# Nanobody design against RamA

The target is the DNA-binding transcriptional regulator RamA from *Pantoea coffeiphila*.

Target sequence (possibly a single domain): MDFQQETVDDILPWIDEHIGLPLHIQDVAARSGYSKWYFQRLFRQRMNQTLGSYIRERRLYYASQDLALTELTVLDIALRYGFESQQSFTRLFTRYFKAPPARWRRTQR

Starting nanobody, numbered sequentially along the chain: QVQLVESGGGLVQPGGSLRLSCAASGFTIRSYFMGWYRQAPGKQRELVARFLGPSRIGYADSVKGRFTISGDNAKNTVYLQMNSLKPEDTAVYYCNAMRLLGDGSPGVENYWGQGTQVTVSS

Predicted structure:
């Protein structure tokens, strides 16, 4: 594994630690020490997906766990993980989990 | 090929301890969301512990304070340390790996191990 790939791997824990905060691609790239464009290229090469897609999928995962483990409202969970609205969260969640968040939550109980 | 192999189960007296291991192959545990579930005889499978992120771990209320999930990326292995075991902890314990797939047809994949039996009895 070369130095550039190690840099991508090292930043993954930092992304997870900040997943519930405003998390701009600029901030992730600054953490890496590379320019925004260059870091996104390295990330895509290492992870076989875009940085934005990776962050979105991690947020969906954490949202699904909050749905299963807490009594937070769907709106609270959507906002906690940086989604602009319950509607946009519900649409994206349903694409991945094949059920709306409230229905999916009931299957986890 | 993704494979999860649990080990460390056995018979233990109430109040005892066990450490379960889940060795993963065919993928890097860092790339998946790892967790532990259990299924007691005649009951539905239930979540025991799951990573929610580097600083967040979800535990079932019934095990909170007694069980600890941890991971070792170098060994590609996840652990469940079980302390102060009770007869109601008797179950088959399963390791789970989950990931989201976004290419073409977004979805969720779950992989399960074969399970390891834990029996708590005097």
């Amino acid at each position: 594994m070369d130095f550039q790939q190690e840099t991508v791997d090292d930043i993954l824990p930092w992304i997870d630690e900040h997943i519930g905060l405003p998390l701009h691609i600029q901030d992730v790239a600054a953490r890496s020490g590379y320019s925004k464009w260059y870091f996104q290229r390295l990330f895509r090469q290492r992870m076989n997906q875009t940085l934005g897609s990776y962050i979105r999928e991690r947020r969906l995962y954490y949202a699904s766990q909050d749905l299963a483990l807490t009594e937070l409202t769907v709106l609270d969970i959507a906002l906690r993980y940086g989604f602009e609205s319950q509607q946009s969260f519900t649409r994206l969640f349903t694409r991945y989990f094949k059920a709306p968040p409230a229905r999916w939550r009931r299957t986890q109980r | 090929q993704v494979q999860l192999v649990e080990s460390g189960g056995g018979l233990v007296q109430p109040g005892g301890s066990l450490r379960l291991s889940c060795a993963a192959s065919g993928f890097t545990i860092r790339s998946y969301f790892m967790g532990w579930y259990r299924q007691a005889p005649g009951k539905q499978r239930e979540l025991v512990a799951r990573f929610l992120g580097p600083s967040r771990i979800g535990y079932a209320d019934s095990v909170k304070g007694r069980f600890t999930i941890s991971g070792d990326n170098a060994k590609n292995t996840v652990y469940l340390q079980m302390n102060s075991l009770k007869p109601e902890d008797t179950a088959v314990y399963y390791c789970n790996a989950m990931r989201l797939l976004g290419d073409g047809s977004p979805g969720v994949e779950n992989y399960w191990g074969q399970g390891t039996q834990v029996t708590v009895s005097s």

All structures and binding outcomes here come from computed models of the complex, not from measurements.

## 1. F33Y+R99K

Binder F33, in CDR1, rests against target R58 and Y61, while R99, in CDR3, makes no consistent contact. The pair of substitutions is predicted to stabilize the complex and becomes the baseline.

Y33 keeps the ring packing and adds a hydrogen bond to target R58, as does the backbone of binder L52. K99 stays off the target, so the new hydroxyl is the likelier cause, though this step does not separate the two.

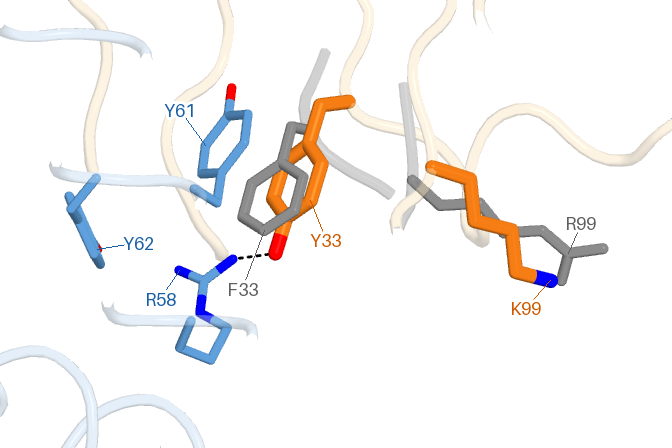
F33Y+R99K beside target R58, Y61 and Y62, with old side chains in gray, new ones in orange and target residues in blue. The close-ups each come from a single predicted structure, whose polar contacts are dashed; the text counts only contacts that most of the models share.

## 2. L101K

Binder L101, in CDR3, only grazes target E57 and Y96. With lysine here the modelled interaction gets weaker, and the baseline stands.

K101 finds no lasting partner, and the backbone of binder P106 loses its hydrogen bond to target K98. The leucine may help position the loop despite its marginal contacts.

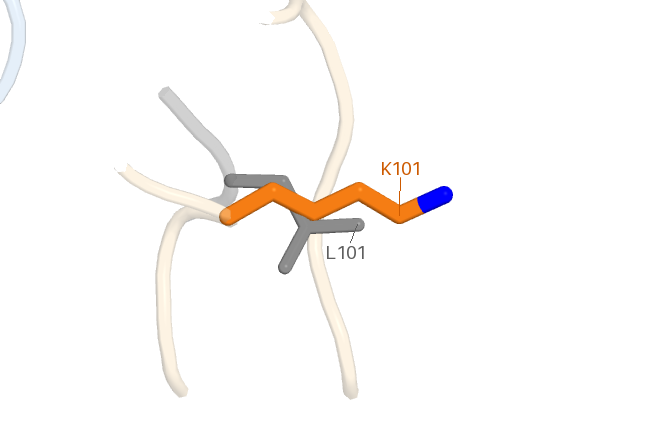
L101K, with no target residue near enough to be drawn.

## 3. L100R+L101F

In CDR3, binder L100 sits among target E57, L60, Y61, Y96 and F97, with L101 at the edge of this patch. The combination is predicted to be very harmful and is dropped.

The variant cannot be placed reliably on the target. A charged arginine probably suits this mostly hydrophobic site poorly, even with E57 nearby, but F101 may share the blame.

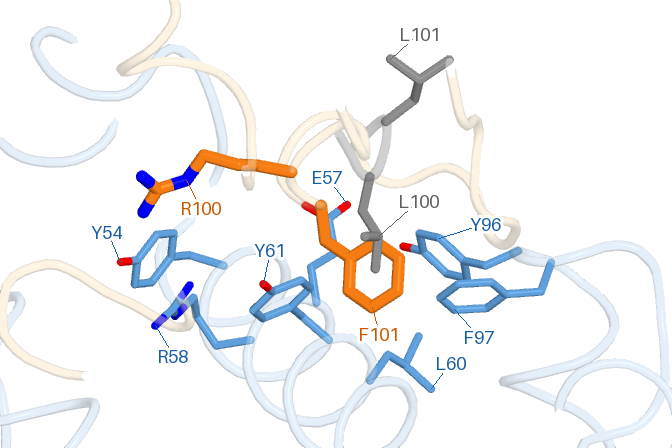
L100R+L101F laid onto the earlier pose, with target E57, L60, Y61, Y96 and F97.

## 4. G53N+V108F

Binder G53, in CDR2, lightly contacts target D16, R58 and Y62. V108, in CDR3, lies against target Y96 and F97 and shares a backbone hydrogen bond with Y96. These substitutions are predicted to destabilize the complex severely, so neither is kept.

No dependable binding mode emerges. Both add bulk close to the target, and crowding at either position is plausible.

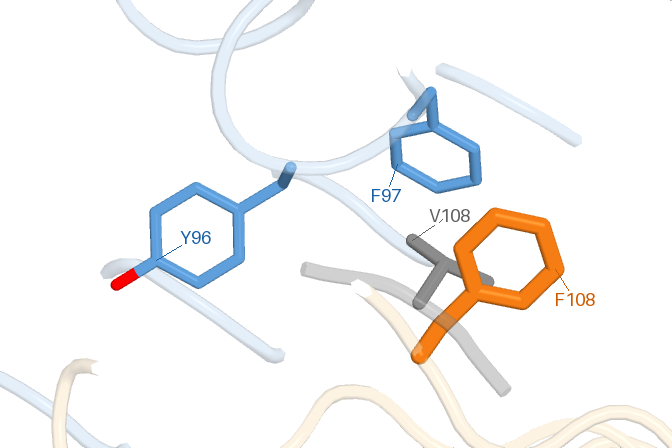
V108F next to target Y96 and F97.

## 5. Y33F

This step removes the hydroxyl from binder Y33, which hydrogen-bonds to target R58 and rests against R58 and Y61. The modelled interaction gets much weaker, and tyrosine stays.

The binder's placement becomes uncertain. Since K99 is still present, the result points to tyrosine as the useful part of step 1, probably through its hydrogen bond. The lost bond may not be the whole explanation, because the starting design docks with F33.

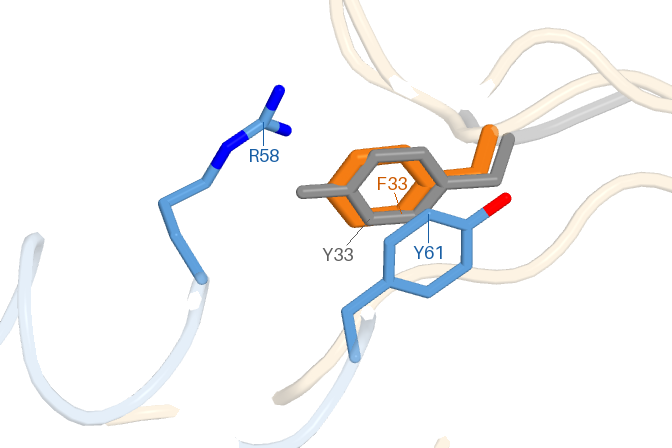
Y33F with target R58 and Y61.

## 6. Y33R+L100D+L101G

Binder Y33 engages target R58 and Y61, L100 fills the patch around target L60, Y96 and F97, and L101 skims its rim. Replacing all three is predicted to be highly harmful, and the baseline is unchanged.

The model settles on no clear arrangement. Arginine near target R58 and aspartate near target E57 could each cause repulsion, while glycine may loosen CDR3. Their effects cannot be separated here.

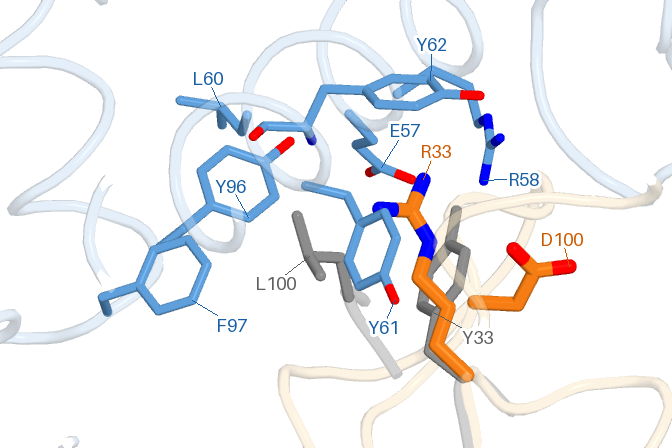
L100D and Y33R laid onto the earlier pose, with target E57, R58, L60, Y61, Y96 and F97.

## 7. Y33R

Arginine alone now replaces binder Y33, the partner of target R58 and Y61. A large destabilization is predicted, and the substitution is rejected.

Again there is no trustworthy pose, so this part of step 6 is damaging by itself. Arginine can donate hydrogen bonds, but it removes the aromatic ring and likely brings positive charge too close to target R58.

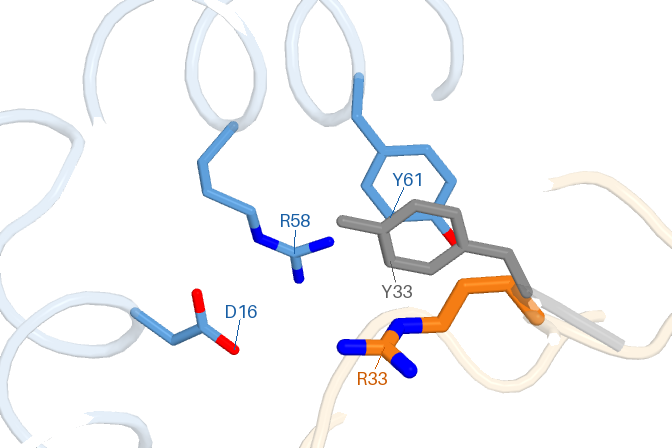
Y33R near target D16, R58 and Y61.

## 8. D103H

Binder D103, in CDR3, has no persistent contact with the target. Histidine is predicted to be harmless but brings no clear gain, so it is not adopted.

H103 just reaches target N48. In the framework, binder L47 gains a backbone hydrogen bond with target Q108, while binder Q44 leaves target R109. Position 103 seems peripheral enough to tolerate the change.

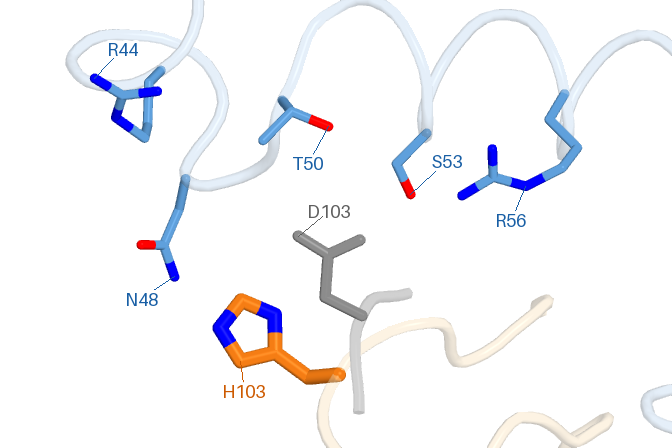
D103H with target R44, N48, T50, S53 and R56.

## 9. R50I+G53W+P54Y

All three positions lie in CDR2. Binder R50 lies along target Y61 and Q65 and hydrogen-bonds to Q65; G53 brushes target D16, R58 and Y62; and P54 brushes target P13, D16 and R58. The modelled interaction weakens, and the set is discarded.

The binder shifts. I50 retains only target Y61, W53 finds no stable contact, and Y54 meets target L12. Binder S55 gains a hydrogen bond to target D16, but those from binder Y37, F51 and L52 to target Q108, Y61 and R58, respectively, disappear. The lost polar contacts probably outweigh the gains.

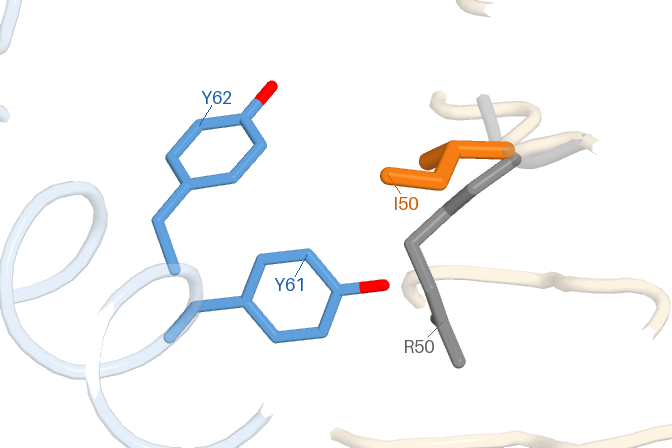
R50I with target Y61 and Y62, the old binder laid onto the new pose.

## 10. Y59H+G102N+D103Q

Binder Y59, in CDR2, has a glancing contact with target L69. In CDR3, the G102 backbone hydrogen-bonds to target E57, and D103 is unengaged. Together the substitutions are predicted to be helpful, and they form the new baseline.

N102 hydrogen-bonds to target Q49 and E57, while H59 and Q103 engage no more than their predecessors. Binder Y33 gains a hydrogen bond to target E57 but loses its packing against R58. In the framework, binder E46 meets target R109, and L47 forms a backbone bond with target Q108. The N102 amide plausibly suits its polar surroundings, but no substitution is tested alone.

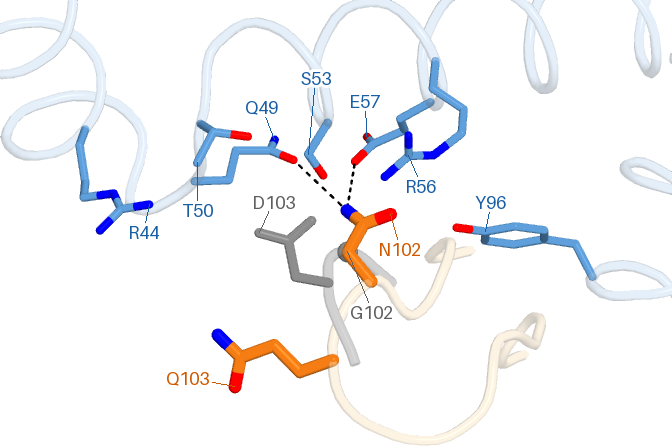
G102N and D103Q near target Q49, S53, R56, E57 and Y96.

## 11. G58D

Binder G58, in CDR2, makes only faint contact with target L69. Aspartate makes the modelled interaction stronger and is carried forward.

D58 has no regular partner on the target, but the binder repositions. Framework Y37 exchanges its hydrogen bond to target Q108 for one to Q65 and settles against target L69, while binder Q44 hydrogen-bonds to target E71. Binder E46 and L47 leave target R109 and L69, respectively. The benefit appears indirect, and the contacts do not show why aspartate causes the shift.

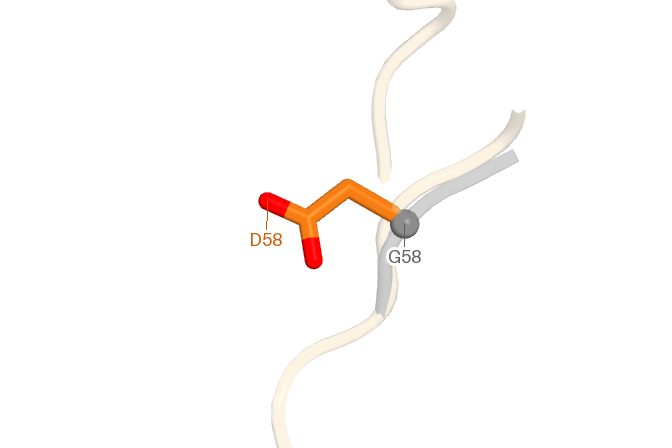
G58D, with the old binder laid onto the new pose and no target residue close enough to draw.

## 12. Y33F+L52I+G107S

Binder Y33 lies against target R58 and Y61 and hydrogen-bonds to R58, as does the backbone of L52 in CDR2. G107, in CDR3, grazes target Y96. This set is predicted to destabilize the complex greatly and is not kept.

F33 preserves the packing without the hydrogen bond. I52 keeps its backbone bond and adds packing and another backbone bond with target Y62, while S107 remains marginal. Binder R50 loses a hydrogen bond to target Y61. Binder R56 loses its salt bridge to target D16, though it also escapes the like charge of target R58. Given step 5, the missing hydroxyl is a likely contributor.

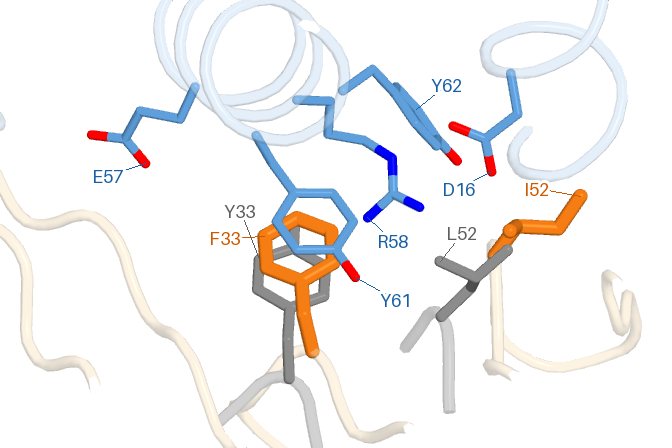
L52I and Y33F with target D16, E57, R58, Y61 and Y62.

## 13. P54V+L100V+N102L

Binder P54 now rests on target L12, and L100 contacts target E57, L60, Y61 and Y96. In this baseline, N102 only brushes target E57 and Y96. The modelled interaction gets weaker, so the baseline holds.

V54 loses target L12, and V100 no longer reaches target L60 or Y61. L102 meets target S53, E57 and Y96, and binder L52 meets target Y62. These additions apparently fail to make up for the losses, with valine probably too short for the site at 100.

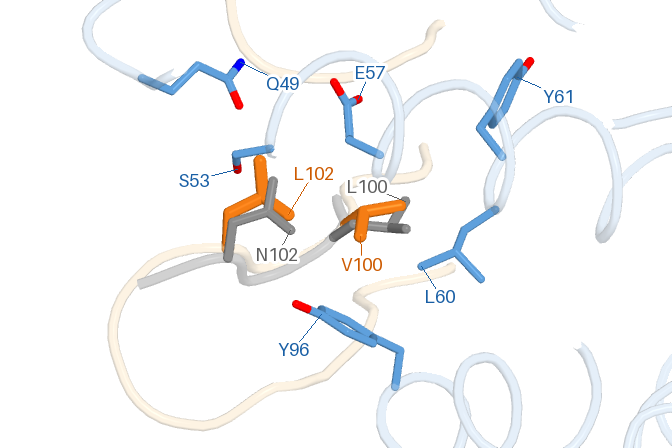
L100V and N102L with target S53, E57, L60, Y61 and Y96.

## 14. P54N+N102D

Binder P54 contacts target L12, and N102 sits loosely by target E57 and Y96. Predicted stability is about unchanged, and the baseline is retained.

N54 keeps the L12 contact. D102 hydrogen-bonds to target S53 and Y96 and forms a salt bridge with target R56. Binder L52 gains target Y62, while binder R50 loses its hydrogen bond to target Y61. That loss, or the cost of stripping water from aspartate, may cancel the new bonds.

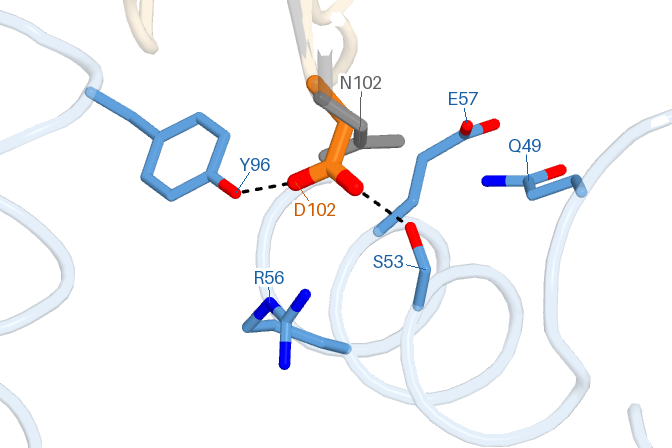
N102D with target Q49, S53, R56, E57 and Y96.

## 15. L52I+L100H

The backbone of binder L52 bonds to target R58, and L100 nestles among target E57, L60, Y61 and Y96. The prediction is strongly harmful, and both leucines stay.

No reliable complex is obtained. I52 is compatible with a defined pose in step 12, so suspicion falls more on H100, whose flat, polar ring is a poor substitute for leucine.

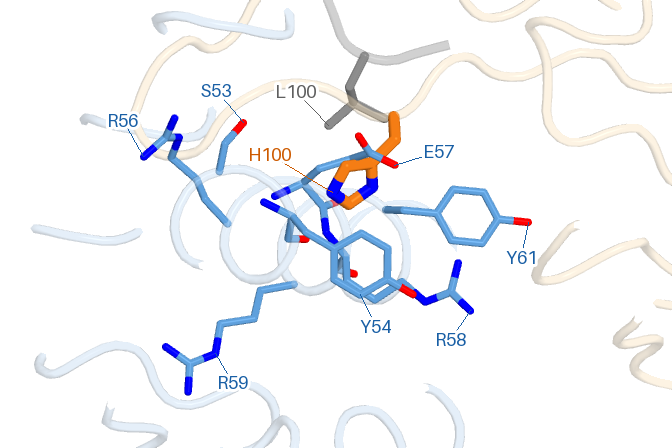
L100H laid onto the earlier pose, near target R56, E57, R58 and Y61.

## 16. L100R+V108N

Binder L100 and V108 cover adjoining surfaces, the first reaching target L60, Y61 and Y96 and the second target Y96 and F97. The modelled interaction becomes far weaker, and the variant is set aside.

Its position on the target is unresolved. Both substitutions put polar groups against largely nonpolar side chains, so either could be responsible.

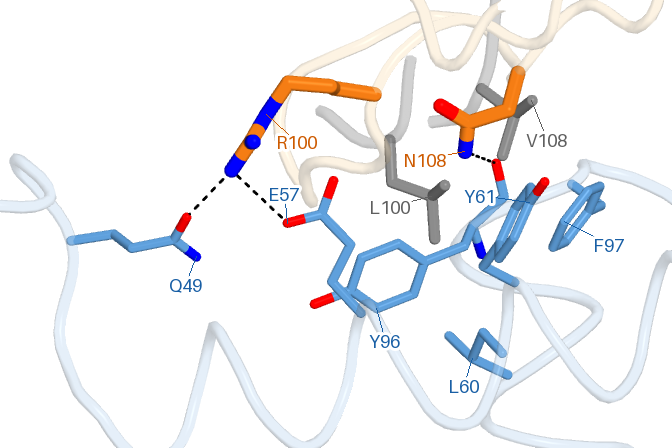
L100R+V108N with target E57, L60, Y61, Y96 and F97.

## 17. L100A

This step shortens binder L100, which contacts target E57, L60, Y61 and Y96, to a methyl group. Alanine is predicted to destabilize the complex sharply, and leucine remains.

The binder no longer docks convincingly. With no added charge and no accompanying substitution, this is the clearest sign that leucine's hydrophobic bulk matters. It also fits the milder loss in the valine-containing variant of step 13.

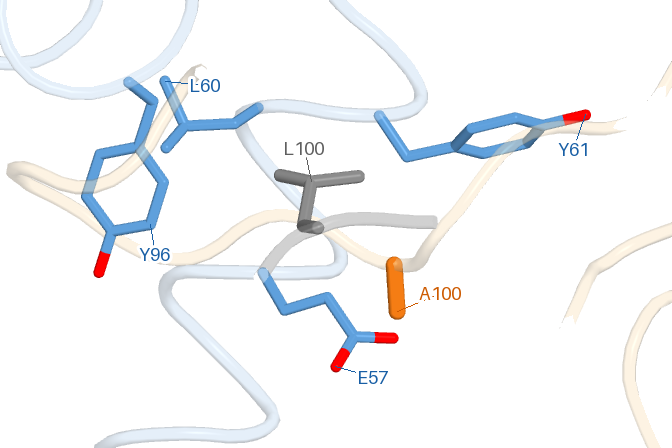
L100A laid onto the earlier pose, with target E57, L60, Y61 and Y96.

## 18. Y33G+P54Y

Binder Y33 engages target R58 and Y61, and P54 lies against target L12. The pair is predicted to be very harmful and is not carried forward.

G33 retains only a trace of contact with target Y61, while Y54 covers target L12 and P13. Binder R50 loses its packing and hydrogen bond with target Y61, and binder Q44 loses its bond to target E71. Removing the ring at 33 probably undermines the contacts around Y61, although Y54 may contribute.

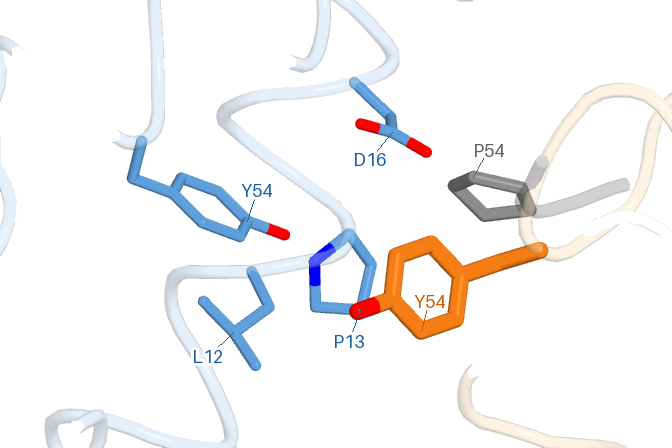
P54Y with target L12, P13, D16 and Y54, the old binder laid onto the new pose.

## Resulting design

The best design is the baseline from step 11, carrying F33Y+G58D+Y59H+R99K+G102N+D103Q. Its interface is modelled with confidence, and its predicted interaction is much stronger than that of the starting nanobody.

Final sequence: QVQLVESGGGLVQPGGSLRLSCAASGFTIRSYYMGWYRQAPGKQRELVARFLGPSRIDHADSVKGRFTISGDNAKNTVYLQMNSLKPEDTAVYYCNAMKLLNQGSPGVENYWGQGTQVTVSS

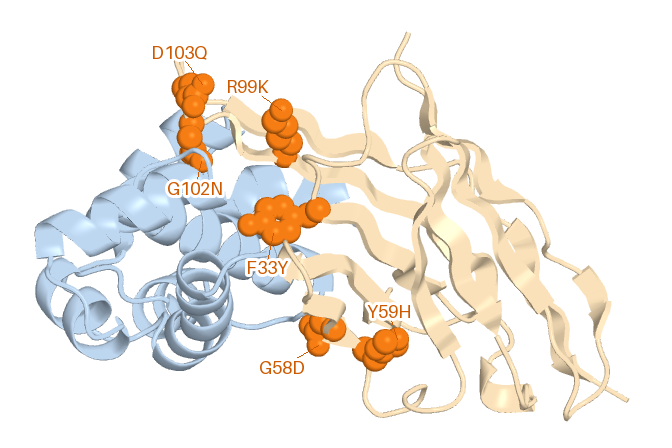
The final complex, with the target in pale blue, the binder in pale orange and side chains that differ from the start as orange spheres.

## What the predictions favor

The predictions favor two anchors on the binder. Position 33 prefers tyrosine, with a ring against target R58 and Y61 and a hydroxyl for R58. Position 100 prefers leucine, large and nonpolar enough to reach target L60, Y61 and Y96. Every variant replacing either is predicted to bind more weakly.

Around these, binder M98 contacts target Y61 and W104, P106 contacts R95 and Y96, and V108 contacts Y96 and F97, which suggests keeping these binder positions nonpolar. Polar support comes from binder R50 to target Y61 and Q65, the L52 backbone to target R58, and binder R56 to target D16. The framework also takes part, with Y37 at target Q65 and L69 and Q44 at target E71, in the pose that follows G58D. Binder positions 102 and 103 appear more tolerant of polar substitutions.

The models argue against positive charge at binder 33 or 101 and against small or polar residues at 100. Added bulk at 53 and replacements at 108 also warrant caution, though these are only tested in combination.